User: The target is a bacterial DUF4365 domain-containing protein: MAQRHLISIDAKFKKPSKQIDKKYSSDYDFYIENNKKIIKVEIKASRAINTKIRGGLETKALSFDSGEPYWMNFQQIKLGIANVFIFVGVWVDKIIYWVLTNKEVKQCPIRSHQHRGGIEYQIGITGKNISDFQKFLVEPAELVEIIKSKIK
The starting binder is a 121-residue nanobody: QVQLVETGGGLVQPGGSLRLSCTASGYTFIIYIMNWVRQAPGKGLEWLSGIDGLTNKKYYVDSVKGRFTISRDNAKNTLYLQMNSLQPDDTAVYFCARDKKPGDRGELAYWGQGTQVTVSS

Predicted structure:
């Protein structure tokens, strides 16, 4: 879902293959070409769920405009391969994008987990900590340009 | 294209109230801080108030605290300023303005055309 959404926003997000990256192994979702080099992009999406309501994701879905407490959990973040991450927060009525480099992810309040040959991280965003991520907010139309500016 | 259109200005007597509106389009409204700024005749720009779309945190210059209330309706992409206890020195053109970068409080890069508020007996 999030991958098709990004291609629809900007065709400069391209699917990787071993022809482009000899070491490719599905550890990142897209690449962007920049001056004959590639920028490896990983996408993480999370629905904003209401933390006060019991049930599955469909019963916990919420509108941003409701003002209800929310939680988004971005999991399986691996810092060794991708240069940059796009985090996509999905409410019923709004979609928000953050762009962080792998270094910027390490500077966030993250949890680390050992997972099969590597360390995985997760980032939880709630109404209480969302202000800590404000400097990473990006318009969807500016995703490619901002990514290029961060990786130069 | 970013567009901001203010409405709701007019003539009001001292002590009166007005509610200004600013309708926004062409950008992701909720990720920007939105601001009200005024310019009295022959004077410079005066920042009055700002509101964060994600946290709803509100900011005011001291001279309007308690009289002016900023709010927003993110479903309608609309910013509001409720102005109470208006006095003649509140006479100005009122602008809504957006910060240049998402989540940043600094340079106001996008402005509406303004709406005139005149407080006169």
């Amino acid at each position: 879902m999030a991958q098709r959404h990004l291609i629809s926003i900007d065709a400069k997000f391209k699917k990787p293959s071993k022809q482009i990256d000899k070491k490719y192994s599905s550890d990142y979702d897209f690449y962007i070409e920049n001056n004959k080099k590639i920028i490896k992009v990983e996408i993480k999406a999370s629905r904003a769920i209401n933390t006060k309501i019991r049930g599955g994701l469909e019963t916990k879905a919420l509108s941003f405009d409701s003002g209800e407490p929310y939680w988004m959990n971005f999991q399986q973040i691996k810092l060794g391969i991708a240069n940059v991450f796009i985090f996509v927060g999905v409410w019923v009525d709004k979609i928000i994008y953050w762009v962080l480099t792998n270094k910027e992810v390490k500077q966030c309040p993250i949890r680390s987990h050992q997972h099969r040959g590597g360390i995985e991280y997760q980032i939880g965003i709630t109404g209480k900590n969302i202000s800590d991520f404000q400097k990473f907010l990006v318009e969807p139309a500016e995703l490619v340009e901002i990514i290029k500016s961060k990786i130069k | 294209q970013v567009q901001l259109v203010e409405t709701g200005g007019g003539l009001v007597q001292p002590g009166g109230s007005l509610r200004l509106s600013c309708t926004a389009s062409g950008y992701t409204f909720i990720i920007y801080i939105m601001n009200w700024v005024r310019q009295a005749p022959g004077k410079g720009l005066e920042w009055l108030s700002g509101i964060d779309g994600l946290t709803n945190k509100k900011y005011y210059v001291d001279s309007v605290k308690g009289r002016f209330t900023i709010s927003r309706d993110n479903a309608k992409n609309t910013l509001y300023l409720q102005m109470n206890s208006l006095q003649p020195d509140d006479t100005a053109v009122y602008f809504c303005a957006r910060d240049k970068k998402p989540g940043d409080r600094g340079e106001l890069a996008y402005w509406g055309q303004g709406t005139q508020v005149t407080v006169s007996s």
How does it sit on the target?

Advisor: All structures and binding effects here come from computational prediction, not from experiments. Numbering runs sequentially along each chain, not by an antibody scheme.

The binder's Ile30 and Ile31 (CDR1), Leu54 (CDR2) and Pro102 (CDR3) cover a hydrophobic patch formed by target Phe64, Ile96, Ile130 and Leu137. Hydrogen bonds surround it: binder Thr28 and Tyr32 to target Glu139, binder Asp52 to target Gln134, and the backbones of framework Asn74 and Ala75 to target Lys94 and Asp65, respectively.

User: True or false: p.Gly53Asn with p.Thr55His, in CDR2, strengthens predicted binding.

Advisor: False; predicted binding gets much weaker. Binder Gly53 originally grazes target Phe64, and binder Thr55 skims target Ile130, Ser131 and Gln134. The new design has no reliable pose. Crowding is possible, but neither swap can be singled out. The starting design remains the incumbent, the best so far.

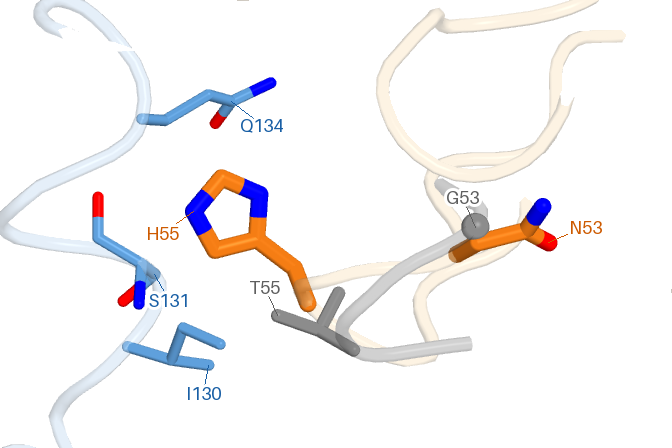
The p.Gly53Asn and p.Thr55His swaps, with old side chains gray, new ones orange, and target Ile130, Ser131 and Gln134 blue. Each close-up shows one of several predicted models, with close polar atoms joined by dashes; the discussion ignores those that don't recur across predictions.

User: Briefly: p.Asp52Asn, in CDR2, and predicted binding?

Advisor: Improves it. The neutral amide keeps the hydrogen bond to target Gln134, which also gains a bond from binder Ile31's backbone and packing from binder Leu54. Leu54 leaves target Ile96, while binder Asn74 bonds to target Asp65. Shedding a charge beside a hydrophobic patch plausibly helps. This design becomes the incumbent.

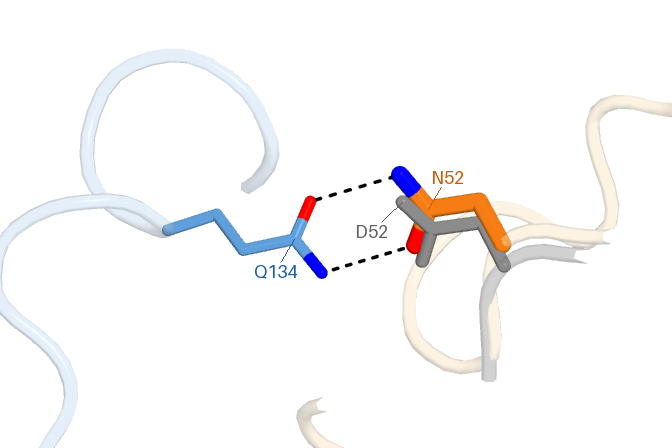
The p.Asp52Asn swap beside target Gln134.

User: Is the design with p.Thr28Tyr and p.Ile30Trp, in CDR1, expected to bind less or more avidly than the incumbent?

Advisor: Less avidly, by prediction. Binder Tyr28 rests against target Glu139 and Pro140, keeping the backbone bond to Glu139 but losing threonine's side-chain bond. Binder Trp30 holds only target Lys94, giving up Phe64 and Ile96. The rings may fit less well than the compact, branched originals, and neither is kept.

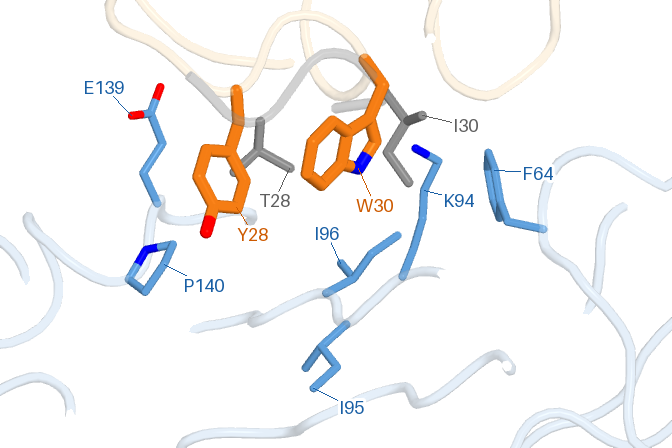
The p.Thr28Tyr and p.Ile30Trp swaps with target Phe64, Lys94, Ile96, Glu139 and Pro140.

User: Does p.Gly103Asp, in CDR3, give better predicted affinity than the incumbent has?

Advisor: No, poorer predicted affinity. Glycine only brushes target Gln134, whereas aspartate lies against target Lys135 without forming a salt bridge. Binder Leu54 also loses target Ile130, so the added charge may disturb packing for little return.

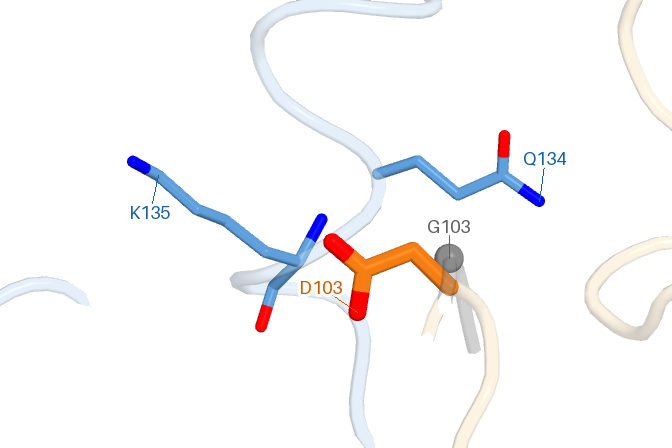
The p.Gly103Asp swap near target Gln134 and Lys135.

User: True or false: p.Leu108Met, in CDR3, strengthens modelled binding.

Advisor: True, modelled binding improves. Neither leucine nor the more flexible methionine makes lasting contact with the target, so contacts do not explain the gain. Met108 joins Asn52 in the incumbent.

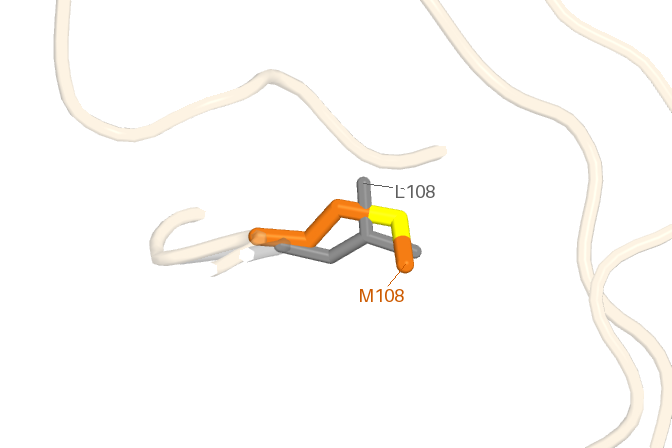
The p.Leu108Met swap, with no target residue close enough to draw.

User: Briefly: p.Leu54Phe in CDR2 plus p.Gly103Tyr in CDR3, and predicted binding?

Advisor: Impairs it greatly. The incumbent's Leu54 nestles among target Phe64, Ile130, Gln134 and Leu137, while its Gly103 skims target Gln134 and Lys135. With both rings added, no dependable pose emerges. Either could be too bulky.

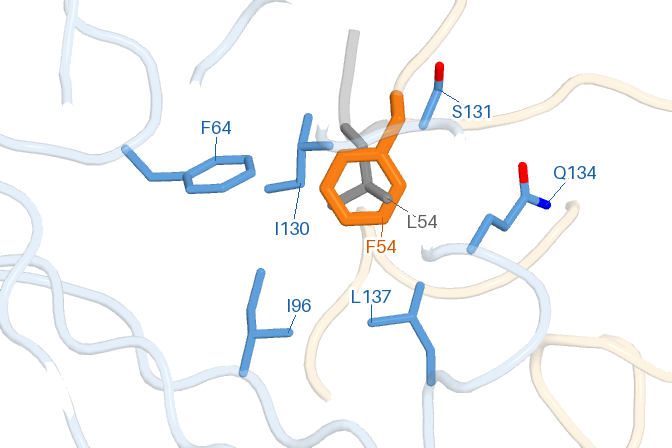
The p.Leu54Phe swap among target Phe64, Ile96, Ile130, Gln134 and Leu137.

User: With p.Ile31Arg in CDR1 and p.Gly53Phe in CDR2, should the design bind less or more avidly?

Advisor: Far less avidly, the prediction says. The incumbent's Ile31 packs against target Ile96 and Leu137, with its Gly53 just reaching target Phe64. The new design cannot be placed with confidence. A charge on that hydrophobic surface is a plausible cause, though the added ring may contribute.

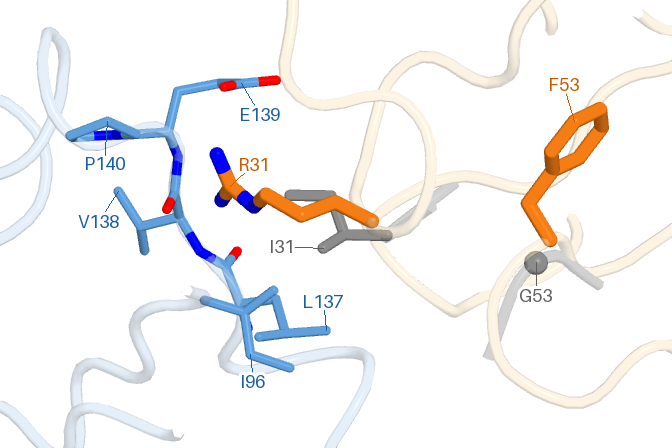
The p.Ile31Arg and p.Gly53Phe design laid onto the incumbent's pose, with target Ile96, Leu137, Val138, Glu139 and Pro140.

User: Do p.Tyr27Arg and p.Ile30Leu, in CDR1, give better computed affinity?

Advisor: No, much poorer computed affinity. Target Glu139, which binder Tyr27 hardly meets, gains salt bridges to binder Arg27 and Arg98 but loses its hydrogen bonds to binder Thr28. Target Ile96 loses contact with binder positions 30 and 31. The new charge pairs apparently cannot replace the original fit.

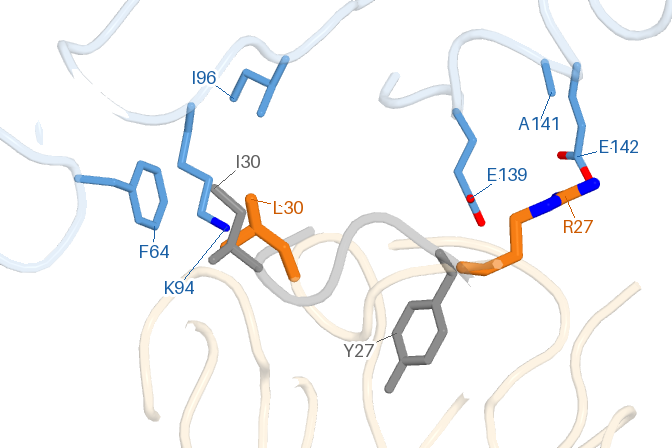
The p.Tyr27Arg and p.Ile30Leu swaps with target Phe64, Lys94, Ile96 and Glu139.

User: True or false: p.Ile33Phe, in CDR1, strengthens predicted binding.

Advisor: False; predicted binding gets weaker. Isoleucine lightly touches target Gln134, while phenylalanine finds no steady partner. Binder Ile31 and Leu54 lose their hold on that glutamine, and binder Ile30 leaves target Phe64, suggesting that the ring displaces its neighbours.

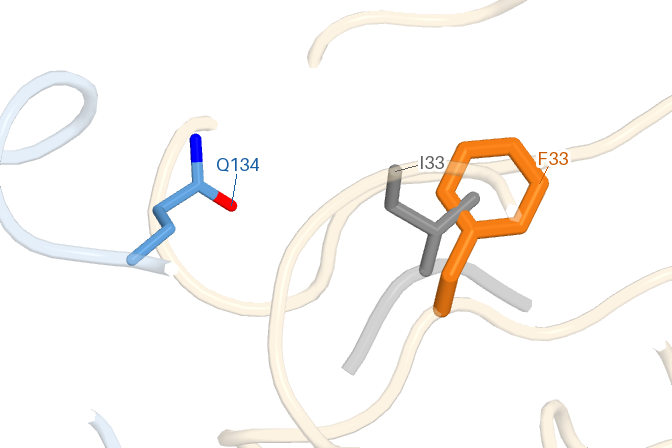
The p.Ile33Phe swap near target Gln134.

User: Briefly: p.Thr28Ser in CDR1 plus p.Asn52Leu in CDR2, and modelled binding?

Advisor: Impairs it severely. Serine preserves threonine's hydrogen bonds to target Glu139, but leucine can only lean on target Gln134, where asparagine forms a hydrogen bond. That points toward binder position 52, although the swaps are not separated.

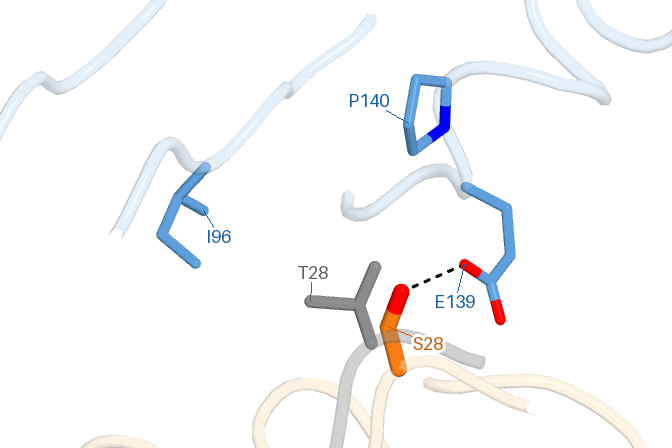
The p.Thr28Ser swap with target Ile96, Glu139 and Pro140.

User: Is the design with p.Asp99Pro and p.Arg105Lys, in CDR3, predicted to bind less or more avidly?

Advisor: More avidly, as modelled. Neither position steadily contacts the target before or after, and binder Leu54 and Asn74 even lose target Leu137 and Asp65, respectively. Proline might stiffen the loop, but the contacts offer no explanation and neither swap can take sole credit. Both enter the incumbent.

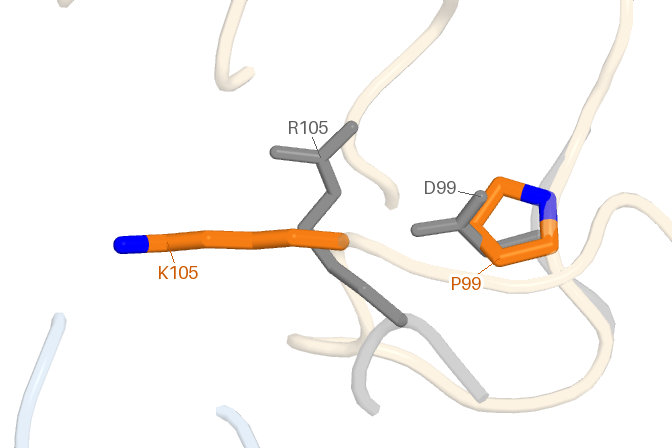
The p.Asp99Pro and p.Arg105Lys swaps, with no target residue near enough to show.

User: Does p.Pro102Arg, in CDR3, give better predicted affinity than the incumbent has?

Advisor: No, far poorer predicted affinity. Proline rests on target Leu137. Arginine keeps that contact, bonds to Leu137's backbone and forms a salt bridge with target Glu142. However, binder Ile31 and Tyr32 stop packing against target Ile96 and Glu139, respectively. Proline's compact, rigid ring may matter more than extra bonds.

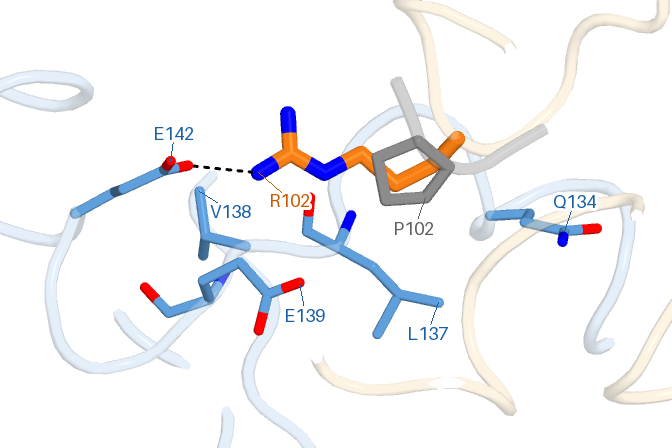
The p.Pro102Arg swap with target Gln134, Leu137, Glu139 and Glu142.

User: True or false: p.Asn52Gln, in CDR2, strengthens computed binding.

Advisor: False; computed binding gets much weaker. Glutamine loses asparagine's hydrogen bond to target Gln134 and merely grazes target Ser131. Binder Leu54 also slips off Gln134. One extra methylene seems to put the amide out of position.

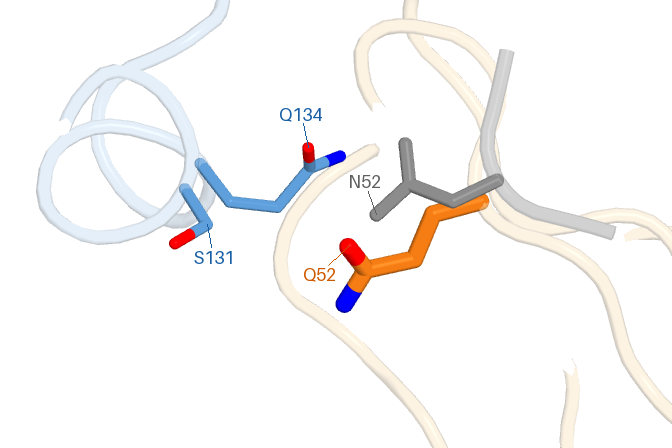
The p.Asn52Gln swap beside target Ser131 and Gln134.

User: Briefly: p.Asn52Asp with p.Gly53Leu, in CDR2, and predicted binding?

Advisor: Impairs it. Aspartate still bonds to target Gln134, and leucine, like glycine, scarcely reaches target Phe64. Binder Arg72 gains a salt bridge to target Asp65, but binder Ile31 loses its backbone bond to Gln134. This fits the earlier preference for asparagine, though leucine may share the cost.

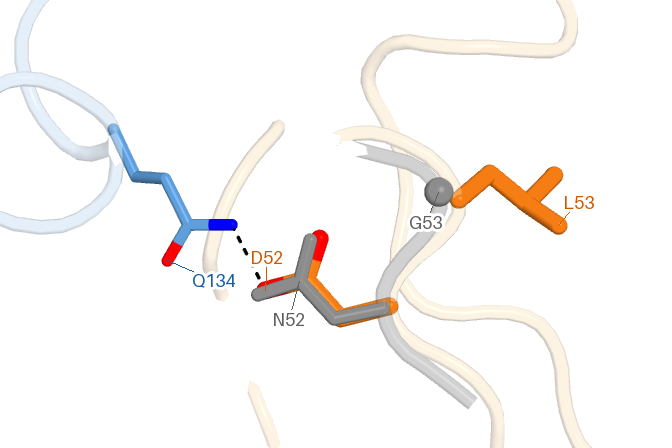
The p.Asn52Asp and p.Gly53Leu swaps with target Gln134.

User: Is the p.Leu54Tyr design, changed in CDR2, expected to bind less or more avidly?

Advisor: Far less avidly, by prediction. Leucine fits against target Phe64, Ile130 and Gln134, whereas tyrosine yields no trustworthy pose. Together with the earlier phenylalanine design, this suggests too little room for an aromatic ring.

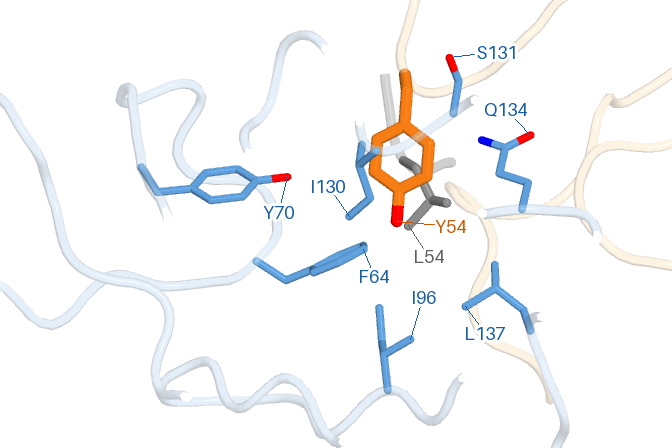
The p.Leu54Tyr swap among target Phe64, Tyr70, Ile96, Ile130, Gln134 and Leu137.

User: Does p.Pro102Lys, in CDR3, give better modelled affinity?

Advisor: No, much poorer modelled affinity. Lysine keeps proline's contact with target Leu137 and adds target Gln134, but binder Tyr32 again stops packing against target Glu139. As with arginine, a long, flexible, positive side chain appears a poor substitute for proline.

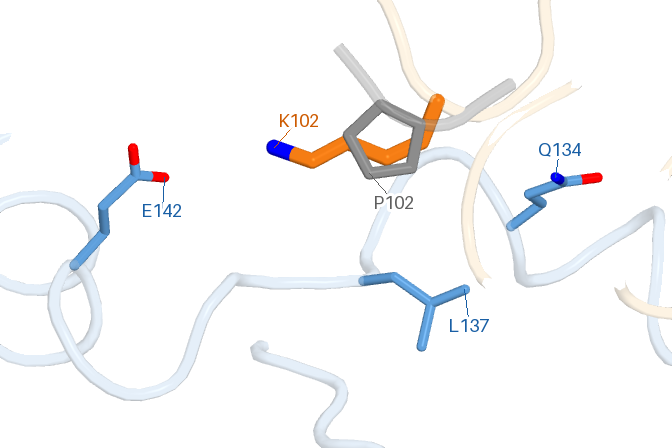
The p.Pro102Lys swap with target Gln134, Leu137 and Glu142.

User: Which design is best overall?

Advisor: The one carrying p.Asp52Asn, p.Asp99Pro, p.Arg105Lys and p.Leu108Met. It is predicted to bind far better than the start, with a confidently modelled interface.

Its sequence is: QVQLVETGGGLVQPGGSLRLSCTASGYTFIIYIMNWVRQAPGKGLEWLSGINGLTNKKYYVDSVKGRFTISRDNAKNTLYLQMNSLQPDDTAVYFCARPKKPGDKGEMAYWGQGTQVTVSS

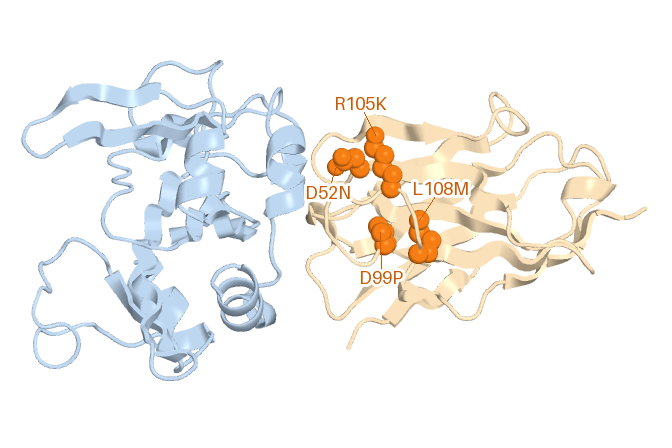
The final complex, with the target pale blue, the binder pale orange and side chains that differ from the start as orange spheres.

User: What does this target want from a binder?

Advisor: The predictions favor compact hydrophobic side chains on the target's Phe64, Ile96, Ile130 and Leu137 patch: isoleucine at binder positions 30 and 31, leucine at 54 and proline at 102. Around them, they favor well-placed hydrogen bonds, from binder Thr28 and Tyr32 to target Glu139, from binder Asn52 and the Ile31 backbone to target Gln134, and from binder Ala75's backbone to target Asp65. A short, neutral amide suits position 52 best among those tried. Away from the interface, they favor binder Met108 and the Pro99 and Lys105 pair, for reasons the contacts leave open.

They disfavor aromatic rings at binder positions 33 and 54, glutamine at 52, long positive side chains at 102 and aspartate at 103. Designs replacing binder Ile30, Ile31 or Gly53 also fare worse, though always alongside another swap. New salt bridges bring no predicted gain in these designs, where existing packing or hydrogen bonds are lost in exchange.